An asparagine on an exposed strand sits at the centre of this site, offering its backbone to one strand of a 75-residue minibinder while a binder helix lies against it. The target is an MBL fold metallo-hydrolase from Bacillota.

Target sequence: MRIKWLGHACFKITYSDGVRVLTDPFDDNVGYKIPSVEADIVTVSHNHYDHNFTDCIKGKFELVNKVGNFYIKDVAITGIHTYHDEVNGAKRGDNTVYVFEKEGIRVCHLGDLGHVLSDEQIKMLGKVDVLLIPVGGTYTVNSDEAFEIVNKIKPGIVIPMHYKTPALKMNLDEVDKFLKYFNRVEKLKSQVVEINNENLNNTETLVYVLNYE

Starting binder: LDSISLFLEGGLVVFEVRDGDDSFQMPFTEAELPGAADAVEANLPEPFERYRALTERVLRRHVRSFMALLAMERR

Computed backbone of the complex, before any changes:
């Protein structure tokens, strides 16, 4: 399977049979170039104006924006309720964490998670092979909290997201504040990483830093 | 078969199954969840009969997972 970063919290997951999942599509206000993309399944972690822009998506797709369990095109999707802040949603509202399972690979997208997960929430996630995690602080968990989450989840692969880049109009922390915690970091010169048995069988977490363009 | 889902909407837990132009939904309160799989089985319409075994298997797993989620949220 392949994972492509399109910027911010937006990823396209492409499975071996051609099924495509797109996470948290953004609009012009974020600062990244809006992609012209096709997807079969679109997830939205929370209902904020900068995370639910589906106009860029060509063709028919299934929208998943709720807490629950969804089985679509052989993708098992679990949406788990969390908060976009540390005060039970009082400041920034709700956030849905999505876990995608297909081809024996479990990918977890944390959305704009605002707090460290409880032990019970970690158990609800199950095994996580690839973790897509916000690290930028301010509106989400910061680098220290993100590292604590990684230590609780123990994924094979981590891909940081929702952090300061040259394109982003928001003022967030740079990814390097998060990367300092890890021994195995690969800064790829690509938007795309291939996920397979070669990079999933890790005794220690491997961090991939993708390009957004 | 396009989708089988069990999701939270408007304070209700909604079962949905879709295949092309055919769809079927049943809403449940939290109190009704323990019997939801049996209620869906009793009411599953003809377009979905060929998917009955798959729907039942997926639904019984989803109900159990969802009840665990709701129990966690109350603590």
């Amino acid at each position: 399977m392949r994972i492509k970063w399109l910027g911010h919290a937006c990823f396209k997951i492409t499975y071996s049979d051609g099924v495509r999942v797109l996470t948290d599509p953004f609009d012009d206000n974020v600062g990244y170039k809006i992609p012209s993309v096709e997807a079969d399944i679109v997830t939205v972690s929370h209902n904020h104006y900068d995370h639910n822009f589906t106009d860029c998506i060509k063709g028919k797709f299934e929208l998943v924006n709720k807490v629950g369990n969804f089985y679509i095109k052989d993708v098992a999707i679990t949406g788990i309720h969390t908060y976009h802040d540390e005060v039970n949603g009082a400041k920034r509202g709700d956030n849905t964490v999505y876990v995608f399972e297909k081809e024996g690979i479990r990918v977890c997208h944390l959305g704009d998670l605002g707090h460290v997960l409880s032990d019970e929430q970690i158990k609800m996630l199950g095994k996580v092979d690839v973790l897509l995690i916000p690290v930028g602080g301010t509106y989400t968990v910061n680098s220290d909290e993100a590292f604590e989450i990684v230590n609780k989840i123990k994924p094979g692969i981590v891909i940081p997201m929702h952090y300061k880049t040259p394109a982003l109009k928001m003022n967030l922390d740079e990814v390097d504040k998060f990367l300092k915690y890890f021994n195995r970091v690969e800064k790829l010169k690509s938007q795309v990483v291939e996920i397979n048995n070669e990079n999933l069988n890790n005794t220690e977490t491997l961090v991939y830093v993708l390009n957004y363009e | 078969l396009d989708s089988i889902s069990l999701f939270l909407e408007g304070g209700l837990v909604v079962f949905e199954v879709r295949d092309g132009d055919d769809s079927f939904q049943m809403p449940f309160t939290e109190a009704e969840l323990p019997g939801a799989a049996d209620a869906v089985e009793a009411n599953l319409p003809e377009p979905f009969e060929r998917y009955r075994a798959l729907t039942e298997r997926v639904l019984r797993r989803h109900v159990r997972s969802f009840m665990a989620l709701l129990a966690m949220e109350r603590r």

In the binder's first strand, Ile4, Leu6 and Leu8 form backbone hydrogen bonds with target Tyr71, Asn69 and Val67, respectively. Its second helix runs past that central Asn69 toward target Met124. All structures and outcomes here are computed rather than measured, with each edit's effect inferred from how a model rates the predicted interface. Each round edits the working design, the best sequence so far.

## Round 1: Ser65Leu

Ser65Leu, in the second helix, is expected to enhance affinity. Serine only grazes target Asn69 and Met124, whereas leucine rests against Asn69, probably filling space that serine leaves open. The edit is kept, although binder Arg61 now lies near the like-charged target Arg106.

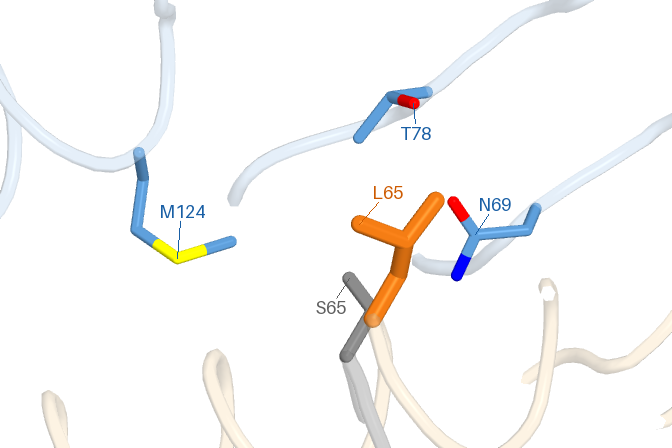
Ser65Leu, with the old side chain in gray, the new one in orange, and target Asn69, Thr78 and Met124 in blue. The close-ups each come from a single predicted structure, whose polar contacts are dashed; the description keeps to bonds found in a majority of the models.

## Round 2: Phe7Glu

With Phe7Glu in the first strand, computed binding drops sharply. Phenylalanine lies against target Lys66 and Phe70. Glutamate keeps only the Phe70 contact, and binder Leu8 loses its backbone bond to target Val67. The ring may help seat the strand, and it stays.

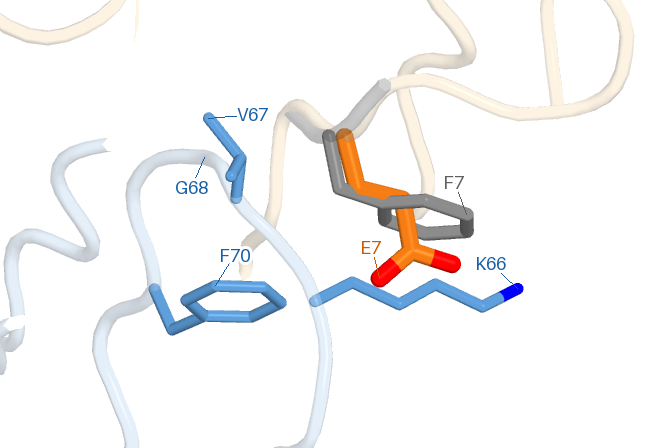
Phe7Glu beside target Lys66, Val67 and Phe70.

## Round 3: Leu69Tyr

Leu69Tyr ranks better and joins the working design. From the second helix, leucine reaches only target Met124, while tyrosine also meets Val67 and Ile80. The larger ring appears to cover more of this hydrophobic patch.

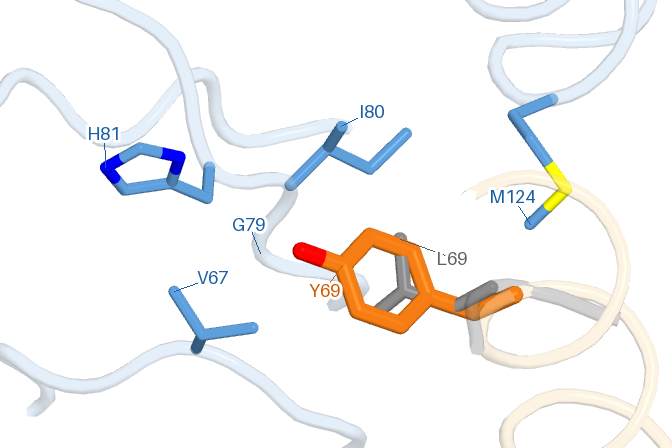
Leu69Tyr with target Val67, Ile80, His81 and Met124.

## Round 4: Ala68Trp

Ala68Trp leaves computed binding about the same. Alanine at this helix position hardly reaches target Met124, and even tryptophan only brushes Lys123 and Met124, while binder Met72 loses touch with target Gln121. The added bulk finds no snug fit and is not kept.

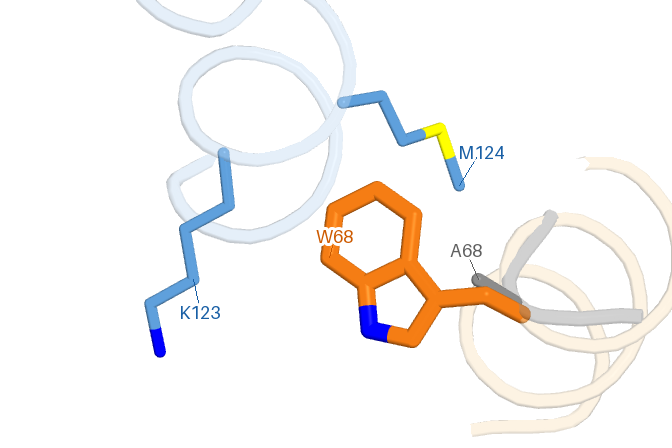
Ala68Trp near target Lys123 and Met124.

## Round 5: Asp2Asn

Asp2Asn, early in the first strand, ranks level with the working design. It replaces a like-charge approach to target Glu62 with a hydrogen bond and close contact. That sounds favorable, but water may dampen both interactions. Aspartate remains.

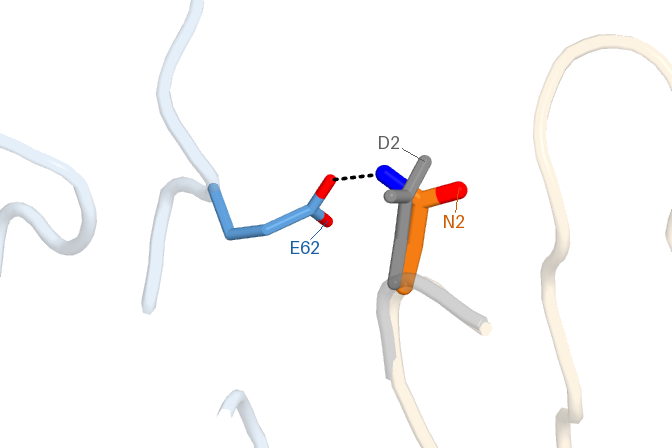
Asp2Asn next to target Glu62.

## Round 6: Leu54Val

Leu54Val is expected neither to help nor to hurt, and is set aside. Leucine skims target Tyr71 from the second helix, and the shorter valine makes no consistent target contact. There seems to be little here to lose.

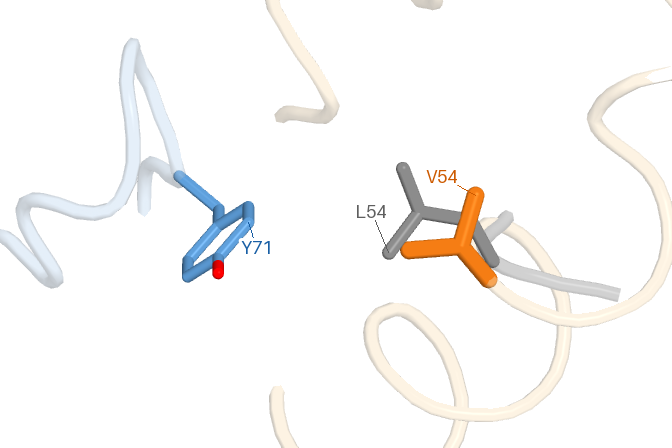
Leu54Val and target Tyr71.

## Round 7: Val58Leu

Val58Leu, one helical turn along, is expected to reduce affinity. Both side chains lean on target Tyr71, so the contacts do not explain the difference. The working design keeps valine.

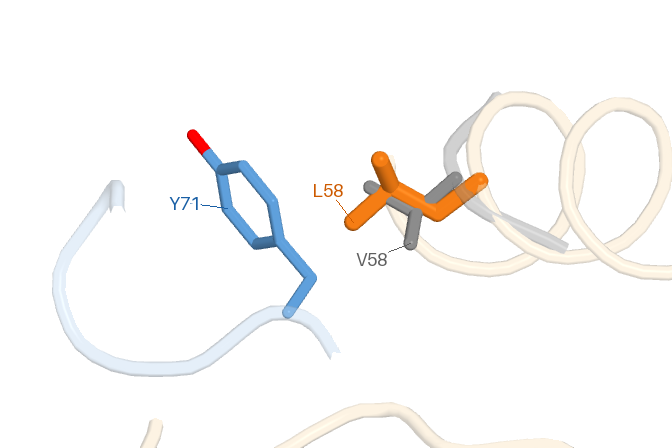
Val58Leu alongside target Tyr71.

## Round 8: Leu8Pro

Computed binding holds steady with Leu8Pro. Proline has no backbone NH to donate, and the strand's hydrogen bond to target Val67 gives way to packing against that residue. This may compensate, along with a new contact between binder Leu54 and target Tyr71. The edit is not adopted.

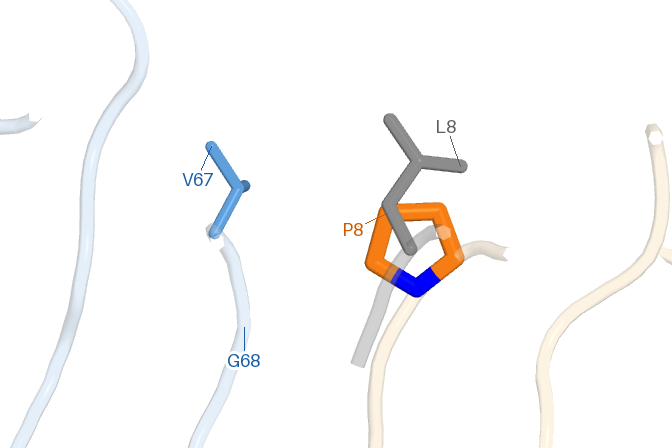
Leu8Pro with target Val67 and Gly68.

## Round 9: Leu6Val

Leu6Val ranks far worse and is discarded. The strand's backbone bond to target Asn69 survives, leaving no obvious cause among the contacts. One possibility is that leucine's particular shape supports the binder's own packing behind the strand.

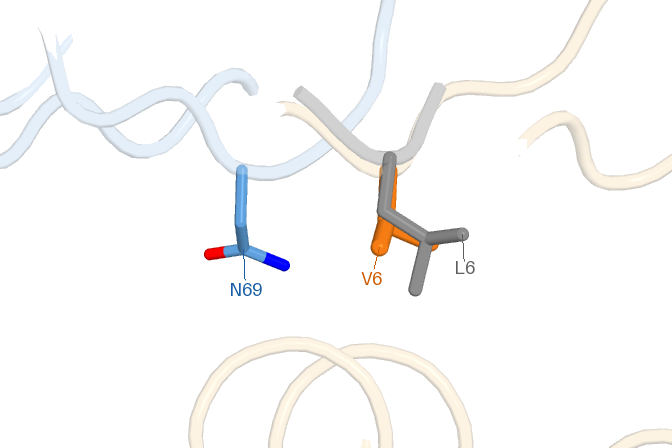
Leu6Val beside target Asn69.

## Round 10: His62Ile

His62Ile, in the second helix, is expected to hurt. Histidine touches target Asn69 and Phe70, but isoleucine meets only Asn69. Among other shifts, binder Leu65 leaves Asn69, while binder Tyr69 gains a hydrogen bond to the backbone of target His81. The flat, polar histidine ring may fit this spot better, and it is retained.

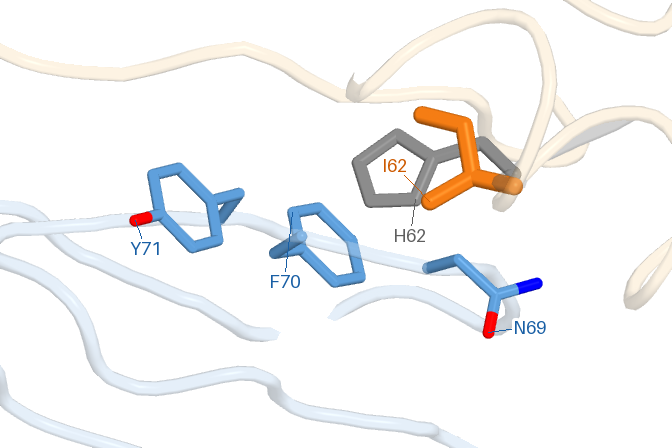
His62Ile with target Asn69, Phe70 and Tyr71.

## Round 11: Val58Trp

Val58Trp makes no clear difference to predicted affinity, so valine stays. Tryptophan trades target Tyr71 for Asn69, and binder Tyr69 gains the bond to target His81. Meanwhile, binder Arg61 moves away from both its salt-bridge partner, target Glu101, and the like-charged Arg106, and binder His62 leaves target Phe70. Gains and losses may cancel. Since tryptophan is tolerated, size alone cannot explain leucine's result here.

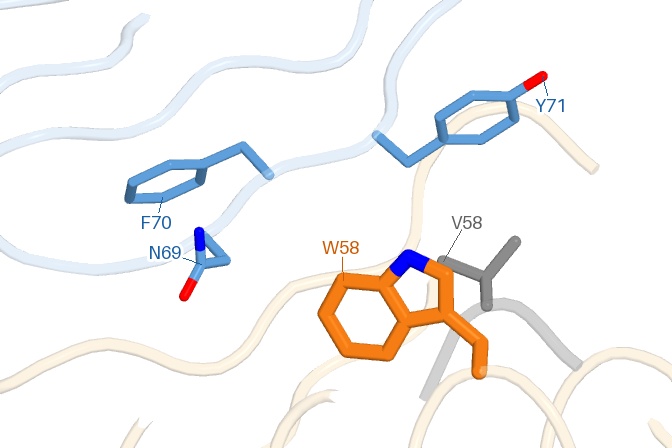
Val58Trp near target Asn69, Phe70 and Tyr71.

## Round 12: Leu6Tyr

Leu6Tyr is expected to reduce affinity greatly and is dropped. The backbone bond to target Asn69 persists, and binder Leu54 and Glu73 gain contacts with target Tyr71 and His81, respectively, but binder Leu65 parts from Asn69. With smaller and larger replacements both faring badly, leucine's shape seems to matter.

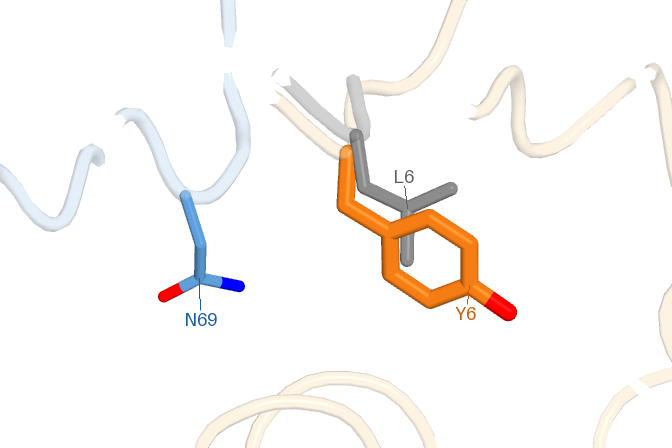
Leu6Tyr and target Asn69.

## Round 13: Met72Gln

Met72Gln, late in the second helix, ranks about the same and is not carried forward. Methionine spans target Glu120, Gln121 and Met124, while glutamine retains only Met124. The two lost contacts probably contribute little.

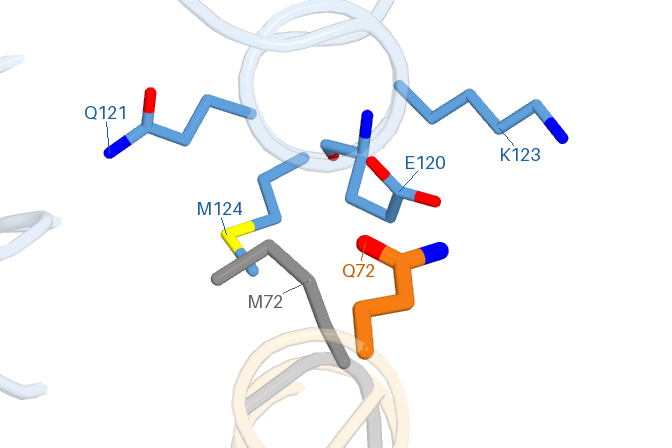
Met72Gln with target Glu120, Gln121 and Met124.

## Round 14: Arg18Lys

Predicted affinity is essentially unchanged by Arg18Lys in the second strand. Either residue forms a salt bridge with target Glu62, suggesting that either positive side chain serves. Arginine stays.

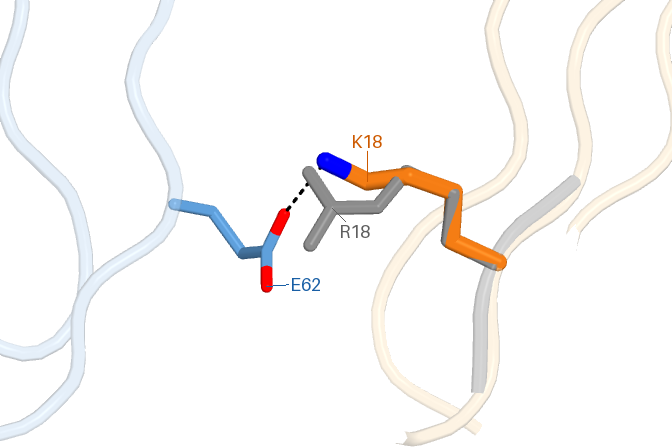
Arg18Lys next to target Glu62.

## Round 15: Leu6Glu

Leu6Glu sends computed binding steeply down, and leucine again remains. The backbone bond to target Asn69 is intact, so the contacts offer no explanation. Taken with valine and tyrosine, glutamate suggests a need for both leucine's shape and its nonpolar character.

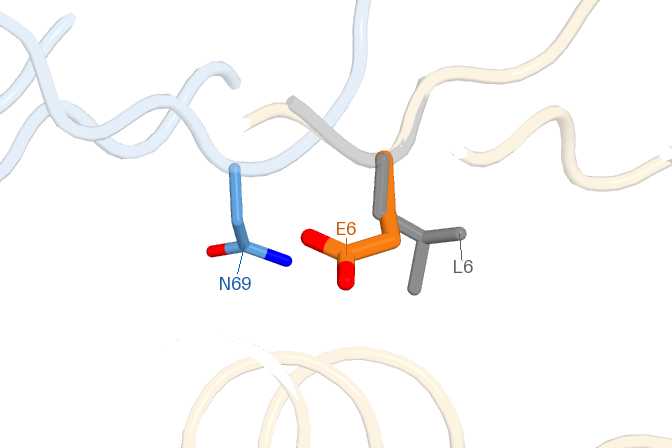
Leu6Glu alongside target Asn69.

## Round 16: Phe66Met

Computed binding goes up with Phe66Met, which enters the working design. Phenylalanine presses on target Gly68, whereas methionine only grazes Gly68 and Asn69, and binder Tyr69 gains the hydrogen bond to the backbone of target His81. A slimmer, flexible side chain may let the helix settle. That bond also appears with His62Ile and Val58Trp, so it does not guarantee a gain.

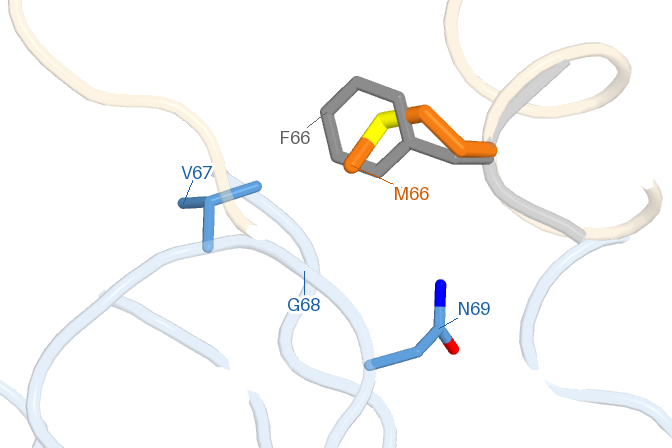
Phe66Met with target Val67, Gly68 and Asn69.

## Round 17: Ser5Ala

Ser5Ala is expected to be neutral and is not kept. Both small side chains sit against target Phe70 from the first strand, so the serine hydroxyl appears dispensable.

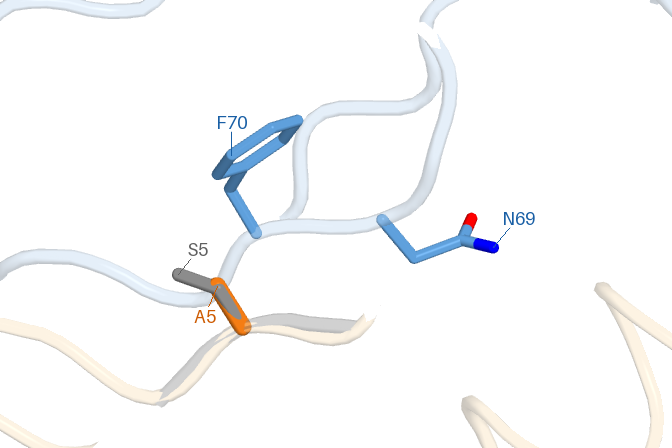
Ser5Ala near target Asn69 and Phe70.

## Round 18: His62Leu

His62Leu ranks worse, leaving histidine in place. In the current working design, histidine hydrogen-bonds to the backbone of target Asn69 and nestles against Asn69 and Phe70. Leucine keeps only the Asn69 packing, and binder Met72 loses target Gln121. As with isoleucine, an aliphatic side chain seems a poor substitute for the polar ring.

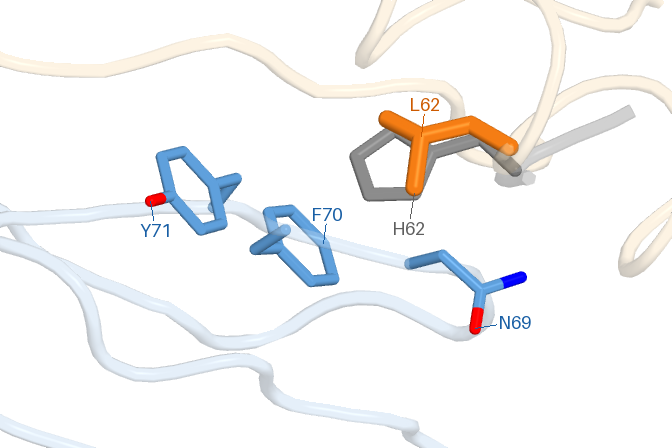
His62Leu beside target Asn69, Phe70 and Tyr71.

## What this target wants

The best design carries Ser65Leu, Leu69Tyr and Phe66Met, and ranks far better than the start.

Its sequence: LDSISLFLEGGLVVFEVRDGDDSFQMPFTEAELPGAADAVEANLPEPFERYRALTERVLRRHVRLMMAYLAMERR

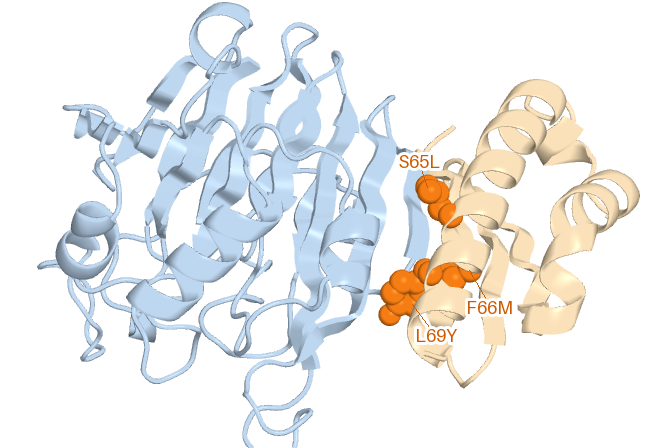
The whole final complex, with the target in pale blue, the binder in pale orange and the side chains that differ from the start as orange spheres.

The predictions favor a binder strand paired with the target backbone from Val67 to Tyr71, with leucine at binder position 6 and phenylalanine at 7, over target Lys66 and Phe70. On the binder helix, they favor histidine at 62 and leucine at 65 around target Asn69, a flexible methionine at 66 near target Gly68, and tyrosine at 69 across target Val67, Ile80 and Met124.

Binder positions 2, 5, 8, 18, 54, 68 and 72 each tolerate the one replacement tried, without benefit. The modelled results argue against leucine at 58 and aliphatic residues at 62, and most strongly against glutamate at 7 or exchanging Leu6 for a smaller, aromatic or acidic side chain.